The target is a Pseudomonas protein containing an antitoxin Xre/MbcA/ParS toxin-binding domain. The site spans helical stretches rich in small and nonpolar residues, along with neighboring loops. Nothing here is measured: structures and binding effects alike are computational predictions.

Target sequence: MAPSIANRAVLTALDRKPTEHLTHARIEELSELHVFLLVREGFELTDVQAMIALSELYSSSKLIERITGKPSRPKQGKVAESTTGRLSPIQSAIAFQYAKVLEHATTVFGTLRLAEEWLAKPCRRLDDQSPLDLAGNPVGFQVIENYLERIELGVYQ

The starting binder, a three-helix miniprotein: MSREEKVQEAIEALRELTRLFLEEKREKGSSKEFTINRLNIAYNELTKDMSEEDKKEVKDQFAKDYEEVKKEVEEEAKQ

The predicted pose of the binder on its target:
């Protein structure tokens, strides 16, 4: 079935990179200082939800709870529930870490599915931690980014 | 396109996407959270330029259509 014109706009939105949902620009077009200023301003919760929605793993991992430090309250499974608010700078930094790791892993492994498999499974080179469990901490995030960079360059050892 | 036509177009698109994503969930075993999250992206994208009154109209119909389509997809799976 061919999608409607309205559905093409939605499909385009679903095709955006994880960081693009947060920054509203391609990350390679932004300086690191510019990203810092966006994080300090804080991301909109709806934009964070949109980034999470790109991934089955992130959607099923209670990531909002991990990012905010607050329990998620079930909304009885209703669609279009109002989720307004702006994250603090610290919460926004954590959200950006998750977005960057997903985006980078997808590039390195070639598909979202393979990136998700890697993110979810204990990894011997990470002291049997899953990469997802490391991504929410700034030191753990750097470990993950270094690991992905080494794979990308073909020099993992 | 008139305001009313945009509202109706969004409602119809959301119903179409609801069926598509719920069928995908059934086939792939996707989580309910993943399905709802993607539908919420669709809602936000389709209503981003609407007044709060129009957003509420779309939201209310979308919620009704979601439950109706969910039942239809679940019933089809029993056959």
């Amino acid at each position: 079935m061919a999608p409607s014109i309205a559905n093409r706009a939605v499909l385009t939105a679903l095709d955006r990179k994880p960081t693009e949902h947060l920054t509203h620009a391609r990350i390679e077009e932004l300086s690191e200082l510019h990203v810092f200023l966006l994080v300090r301003e804080g991301f909109e919760l709806t934009d964070v939800q949109a980034m999470i929605a790109l991934s089955e793993l992130y959607s099923s991992s209670k990531l909002i709870e991990r990012i905010t430090g607050k329990p998620s309250r079930p909304k009885q499974g209703k669609v279009a529930e109002s989720t307004t608010g702006r994250l603090s700078p610290i919460q926004s930094a954590i959200a950006f870490q998750y977005a960057k790791v997903l985006e980078h892993a997808t590039t390195v492994f070639g598909t979202l599915r393979l990136a998700e498999e890697w993110l979810a499974k204990p990894c011997r080179r990470l002291d049997d931690q899953s990469p997802l469990d490391l991504a929410g901490n700034p030191v753990g995030f750097q470990v993950i980014e270094n690991y992905l960079e080494r794979i990308e360059l073909g020099v993992y050892q | 396109m008139s305001r009313e036509e945009k509202v109706q177009e969004a409602i119809e698109a959301l119903r179409e996407l609801t069926r598509l994503f719920l069928e995908e969930k059934r086939e792939k075993g996707s989580s309910k959270e993943f399905t709802i999250n993607r539908l919420n992206i669709a809602y936000n994208e389709l209503t981003k330029d609407m007044s709060e009154e129009d957003k509420k109209e779309v939201k209310d119909q979308f919620a009704k259509d979601y439950e109706e389509v969910k039942k239809e997809v679940e019933e089809e799976a029993k056959q």

Every mutation is in the binder, and each variant is compared with its parent, the best design so far.

Would phenylalanine 34 to leucine, with tyrosine 66 to arginine, make the binder bind any differently?

Prediction: Yes, more weakly. In the parent, Phe34 in helix 2 lies against target Ser55, Glu56 and Ser59, and Tyr66 in helix 3 covers target Val79. The variant has no reliable placement, and losing either ring could be responsible.

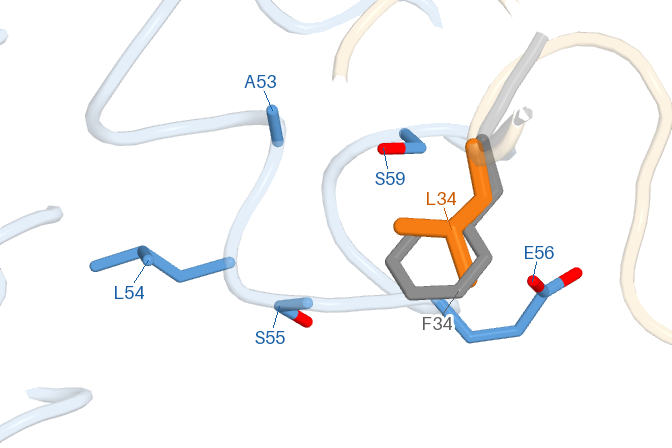
Phenylalanine 34 to leucine near target Ser55, Glu56 and Ser59, with the old side chain gray, the new orange and target residues blue. The close-ups each come from a single predicted structure, whose polar contacts are dashed; the description keeps to bonds found in a majority of the models.

Is there any binding benefit from arginine 38 to serine?

Prediction: None, it is a major liability. Arg38 in helix 2 rests against target Leu14, which serine is probably too short to cover. No dependable complex emerges.

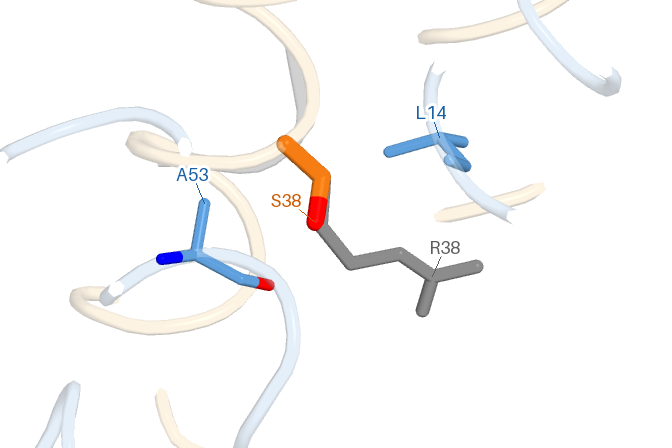
Arginine 38 to serine, overlaid on the parent's pose, near target Leu14 and Ala53.

Does glutamate 9 to isoleucine, with serine 30 to threonine, improve or worsen binding?

Prediction: It improves binding. Position 9 in helix 1 only grazes target Ala6, before and after. In the loop, Thr30 presses against target Glu56, which serine hardly reached, while binder Glu45 leaves target Val10. The extra methyl may help, though neither mutation is tested alone. This variant becomes the parent.

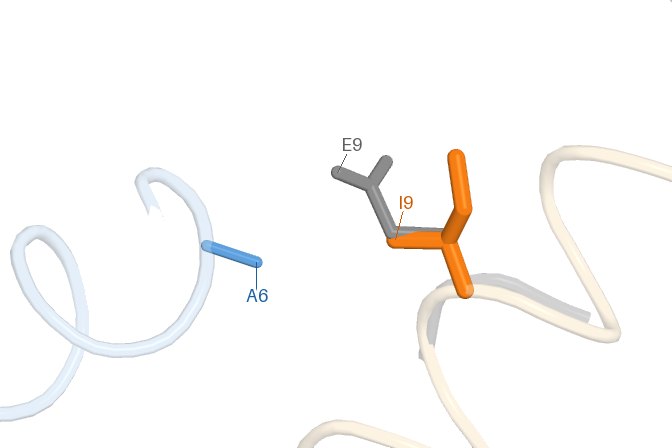
Glutamate 9 to isoleucine beside target Ala6.

Do serine 31 to alanine, glutamate 45 to phenylalanine and phenylalanine 62 to glycine give the target a stronger partner?

Prediction: No, a weaker one. Ala31 keeps the backbone hydrogen bond to target Glu56 but loses the side-chain one. Position 45 moves from target Ala13 to Ala9 and Val10, and Gly62 gives up the ring's contact with target Val79 and Ala80. The binder shifts, gaining hydrogen bonds to target Ser4 and Asn7 but slipping off target Leu14.

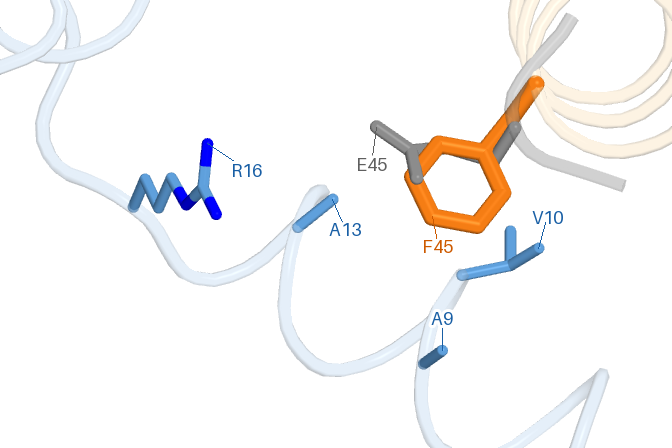
Glutamate 45 to phenylalanine near target Ala9, Val10 and Ala13.

Does alanine 42 to histidine, with lysine 59 to leucine, damage the interface?

Prediction: Yes, binding likely suffers badly. The parent's Ala42 sits against target Val10, where histidine may not fit, and its Lys59 contacts target Ala80. The variant's position is too uncertain to reveal the cause.

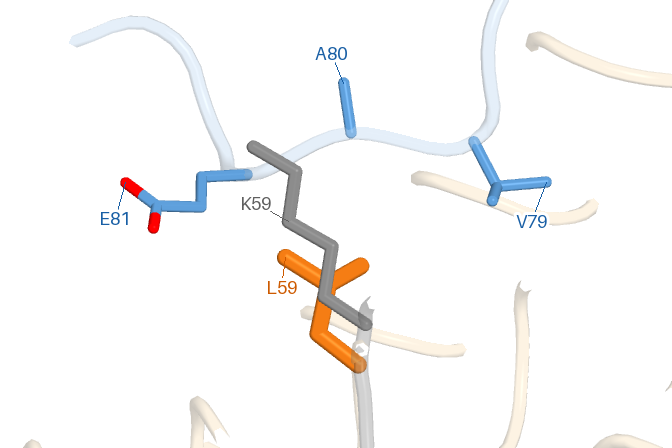
Lysine 59 to leucine near target Val79, Ala80 and Glu81.

What happens to binding with leucine 17 to proline, phenylalanine 34 to leucine and arginine 38 to tyrosine?

Prediction: It probably deteriorates sharply, with no credible docking. Leu17 normally meets target Asn7 and Val10, and proline may distort helix 1. The other mutations replace side chains covering target Glu56, Leu14 and Ala53.

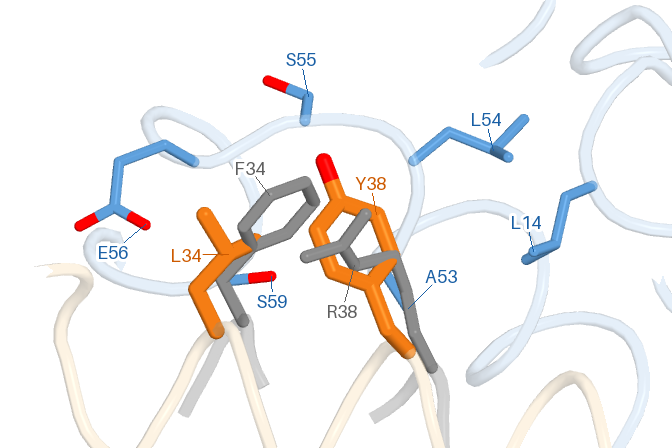
Phenylalanine 34 to leucine and arginine 38 to tyrosine near target Leu14, Ala53 and Glu56.

Would leucine 17 to phenylalanine, alanine 42 to proline and glutamate 45 to glutamine change binding?

Prediction: Yes, it becomes much weaker, and the binder finds no settled position. Both Leu17 and Ala42 touch target Val10 in the parent, while Glu45 meets target Ala13. Proline inside helix 2 is a plausible culprit, since it breaks backbone hydrogen bonding.

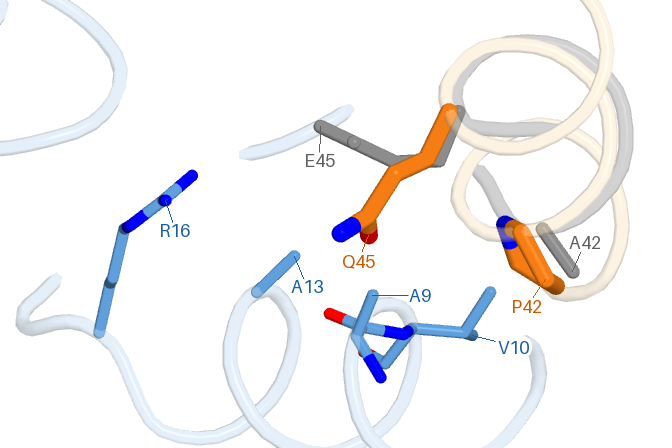
Glutamate 45 to glutamine and alanine 42 to proline, overlaid on the parent's pose, near target Val10 and Ala13.

Is anything gained from glutamate 33 to asparagine, alanine 42 to glutamine and leucine 46 to glutamine?

Prediction: No, they are a serious liability. Glu33 contacts target Ser59, Ala42 target Val10, and Leu46 target Ala6 and Val10. Polar glutamines may suit that nonpolar patch poorly, but no trustworthy structure shows how.

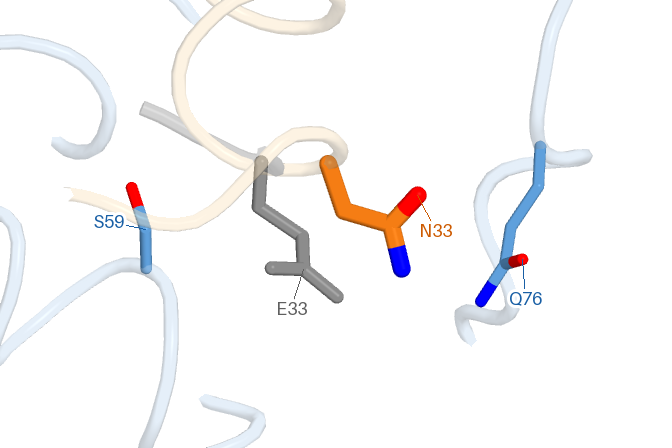
Glutamate 33 to asparagine near target Ser59 and Gln76.

Do lysine 32 to leucine, glutamate 33 to histidine and glutamate 45 to aspartate help or hurt binding?

Prediction: They hurt greatly, leaving the placement unresolved. The original residues skim target Gln76 and Gly77, touch target Ser59 and touch target Ala13, respectively. These modest contacts do not explain so large a loss.

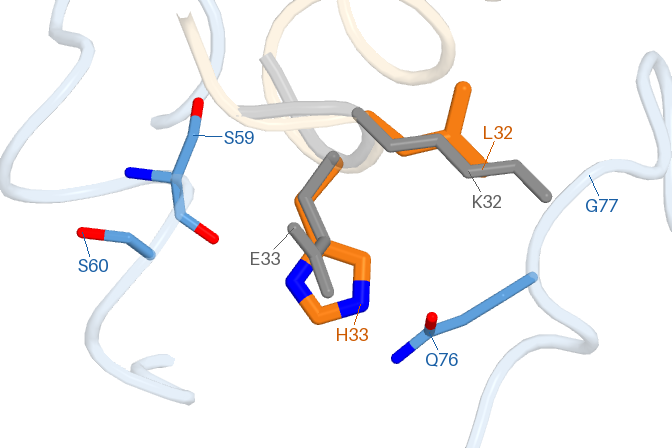
Glutamate 33 to histidine and lysine 32 to leucine near target Ser59, Gln76 and Gly77.

Does glutamate 16 to leucine, with glutamate 67 to aspartate, make a stronger partner?

Prediction: No, an equivalent one. Leu16 cannot keep the hydrogen bond to target Asn7, and Asp67 loses a faint contact with target Gly77. Both interactions appear dispensable here.

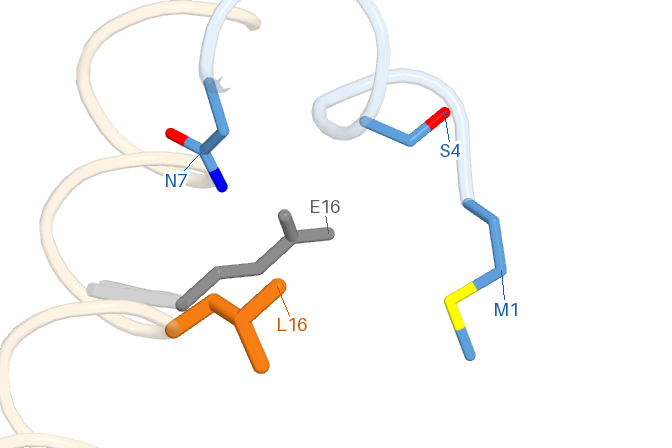
Glutamate 16 to leucine near target Met1, Ser4 and Asn7.

Does isoleucine 41 to valine damage the interface?

Prediction: No, it likely benefits binding greatly. Ile41, in the middle of helix 2, contacts target Leu14, Ala50 and Ala53, while Val41 keeps only Leu14 and Ala50. One fewer carbon may relieve crowding while preserving the hydrophobic fit. Val41 is carried forward.

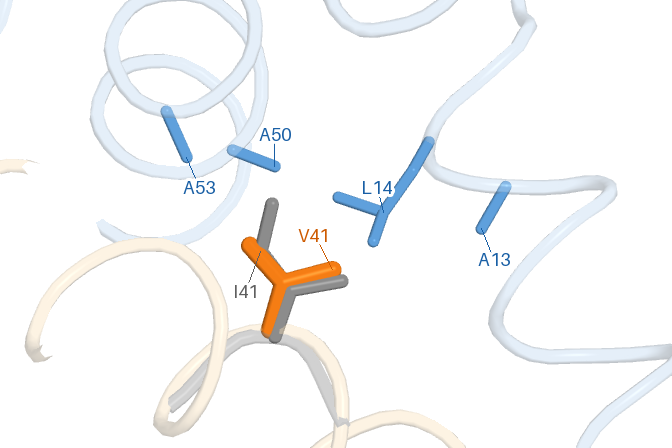
Isoleucine 41 to valine near target Leu14, Ala50 and Ala53.

What happens to binding with leucine 20 to isoleucine and glutamate 33 to alanine?

Prediction: It probably stays level. Ile20 picks up a slight contact with target Met1, and Ala33 still meets target Ser59, suggesting that this contact needs no charge. The parent stays.

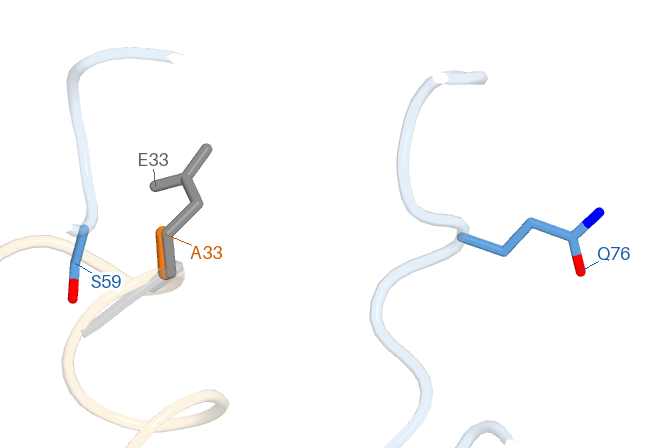
Glutamate 33 to alanine near target Ser59 and Gln76.

Would alanine 13 to glycine, alanine 42 to glycine and alanine 63 to lysine alter binding?

Prediction: Yes, it becomes stronger. Gly13 loses a backbone hydrogen bond to target Asn7, and Gly42 only brushes target Val10. Where Ala63 hardly reached target Val79, Lys63 lies along target Ala80 and forms a salt bridge with target Glu81. That longer reach may help, though the credit cannot be divided. All three are carried forward.

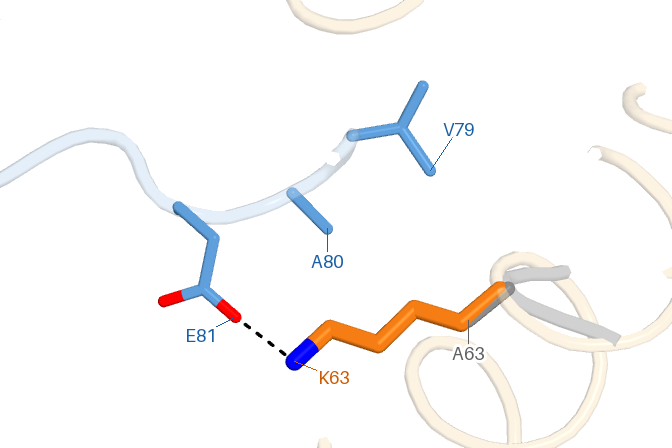
Alanine 63 to lysine near target Val79, Ala80 and Glu81.

Is there any benefit from glutamate 16 to histidine, serine 31 to asparagine and arginine 38 to methionine?

Prediction: None, they are a liability. Asn31 adds a hydrogen bond and packing with target Glu56. However, His16 trades hydrogen bonds to target Ser4 and Asn7 for contact with target Pro3, and Met38 keeps target Leu14 but loses target Ala53. The losses seem to outweigh the gain.

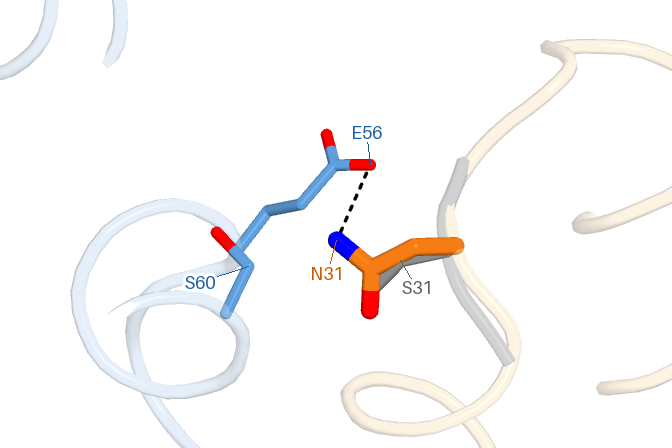
Serine 31 to asparagine near target Glu56 and Ser60.

Does glutamate 16 to aspartate, with phenylalanine 34 to valine, improve or worsen binding?

Prediction: It worsens binding severely. The shorter Asp16 loses the hydrogen bonds to target Ser4 and Asn7. Val34 keeps target Glu56 but no longer spans Ser55 and Ser59, and binder Thr30 and Arg38 also lose contacts.

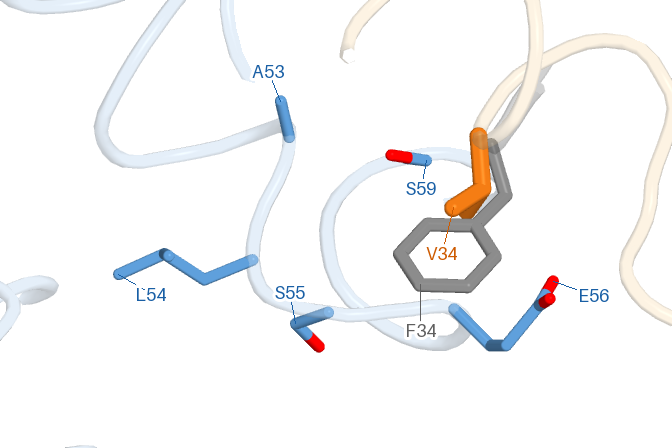
Phenylalanine 34 to valine near target Ser55, Glu56 and Ser59.

Does lysine 63 to glutamine give the target a stronger partner?

Prediction: No, an equivalent one. Gln63 replaces the salt bridge with hydrogen bonds to target Glu81 and the backbone of target Val79. A long polar side chain seems sufficient without the charge. Lys63 stays.

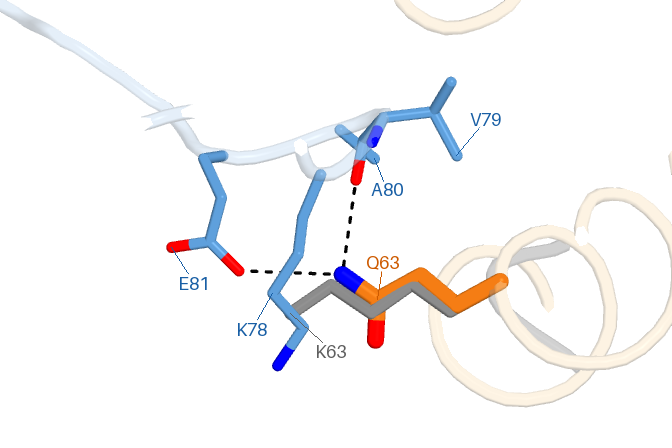
Lysine 63 to glutamine near target Val79, Ala80 and Glu81.

Does arginine 38 to serine damage the interface in the current parent?

Prediction: Yes, binding likely suffers heavily again. Serine scarcely reaches target Leu14 and Ala53, both of which arginine covers. This suggests that arginine's long hydrocarbon stem serves as a packing surface.

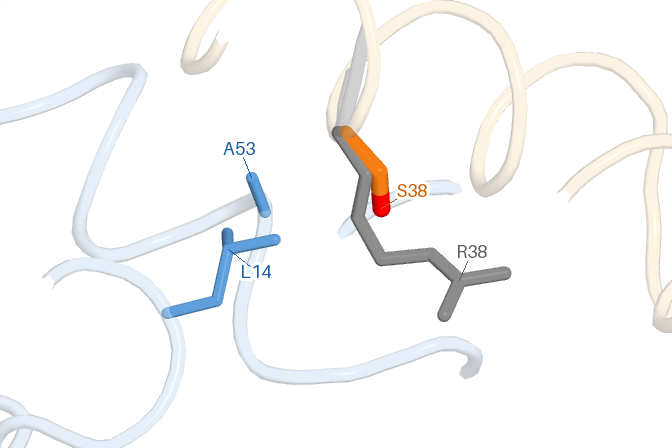
Arginine 38 to serine near target Leu14 and Ala53.

What happens to binding with threonine 30 to isoleucine, serine 31 to threonine and leucine 46 to phenylalanine?

Prediction: It probably holds steady. Ile30 stays against target Glu56, Thr31 adds a hydrogen bond and packing there, and Phe46 extends from target Ala6 and Val10 to Asn7. The extra contacts bring no clear gain, so the parent stays.

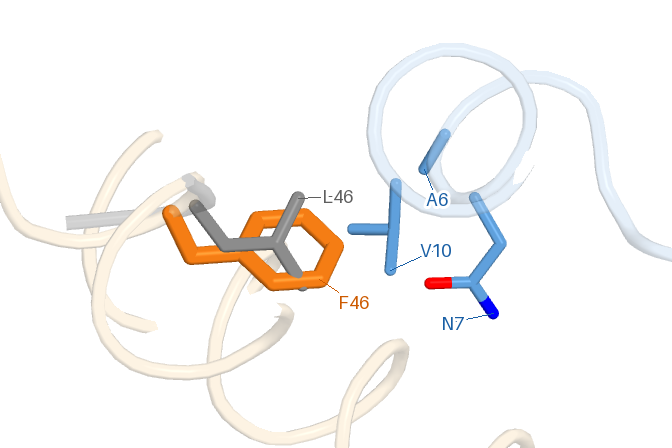
Leucine 46 to phenylalanine near target Ala6, Asn7 and Val10.

Would phenylalanine 34 to serine make the binder bind any differently?

Prediction: Yes, more weakly. Ser34 hydrogen-bonds to target Glu56 but abandons target Ser55 and Ser59, while binder Thr30 and Glu33 lose their contacts. The new bond apparently cannot replace the ring's broad surface.

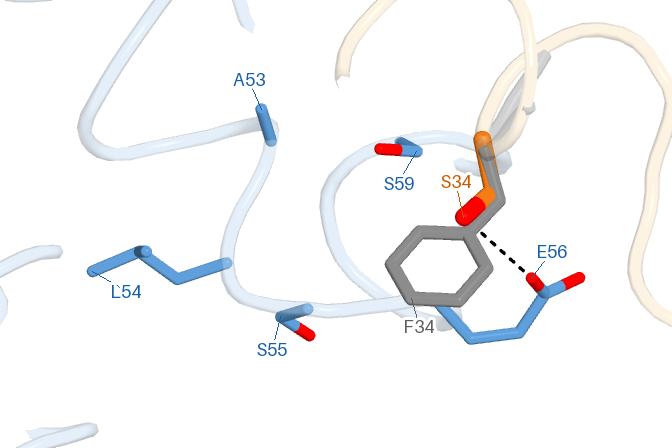
Phenylalanine 34 to serine near target Ser55, Glu56 and Ser59.

The best design carries Ile9, Gly13, Thr30, Val41, Gly42 and Lys63, and is predicted to bind far better than the start, with a confidently modelled interface.

Final sequence: MSREEKVQIAIEGLRELTRLFLEEKREKGTSKEFTINRLNVGYNELTKDMSEEDKKEVKDQFKKDYEEVKKEVEEEAKQ

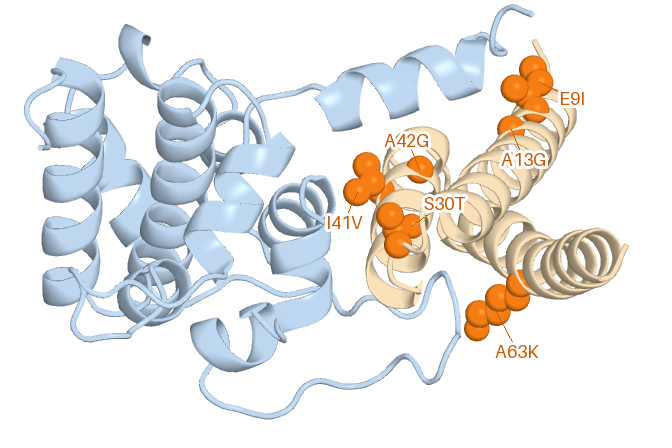
The final complex, with the target pale blue, the binder pale orange and side chains that differ from the start as orange spheres.

The predictions favor a closely fitted helix 2: compact Val41 against target Leu14 and Ala50, long Arg38 across target Leu14 and Ala53, and aromatic Phe34 over target Ser55, Glu56 and Ser59. Binder Asn37 and Asn40 hydrogen-bond to target Ser59 and the backbone of target Ala80, though neither is varied.

On less direct evidence, the predictions also favor nonpolar residues at binder positions 17 and 46 and a tiny one at 42 around target Val10. On helix 3, they favor rings at 62 and 66 over target Val79, and lysine or glutamine at 63 near target Glu81. They argue against shrinking binder residues 34 or 38 and, from combined mutations only, against bulk at 42 or proline within the helices.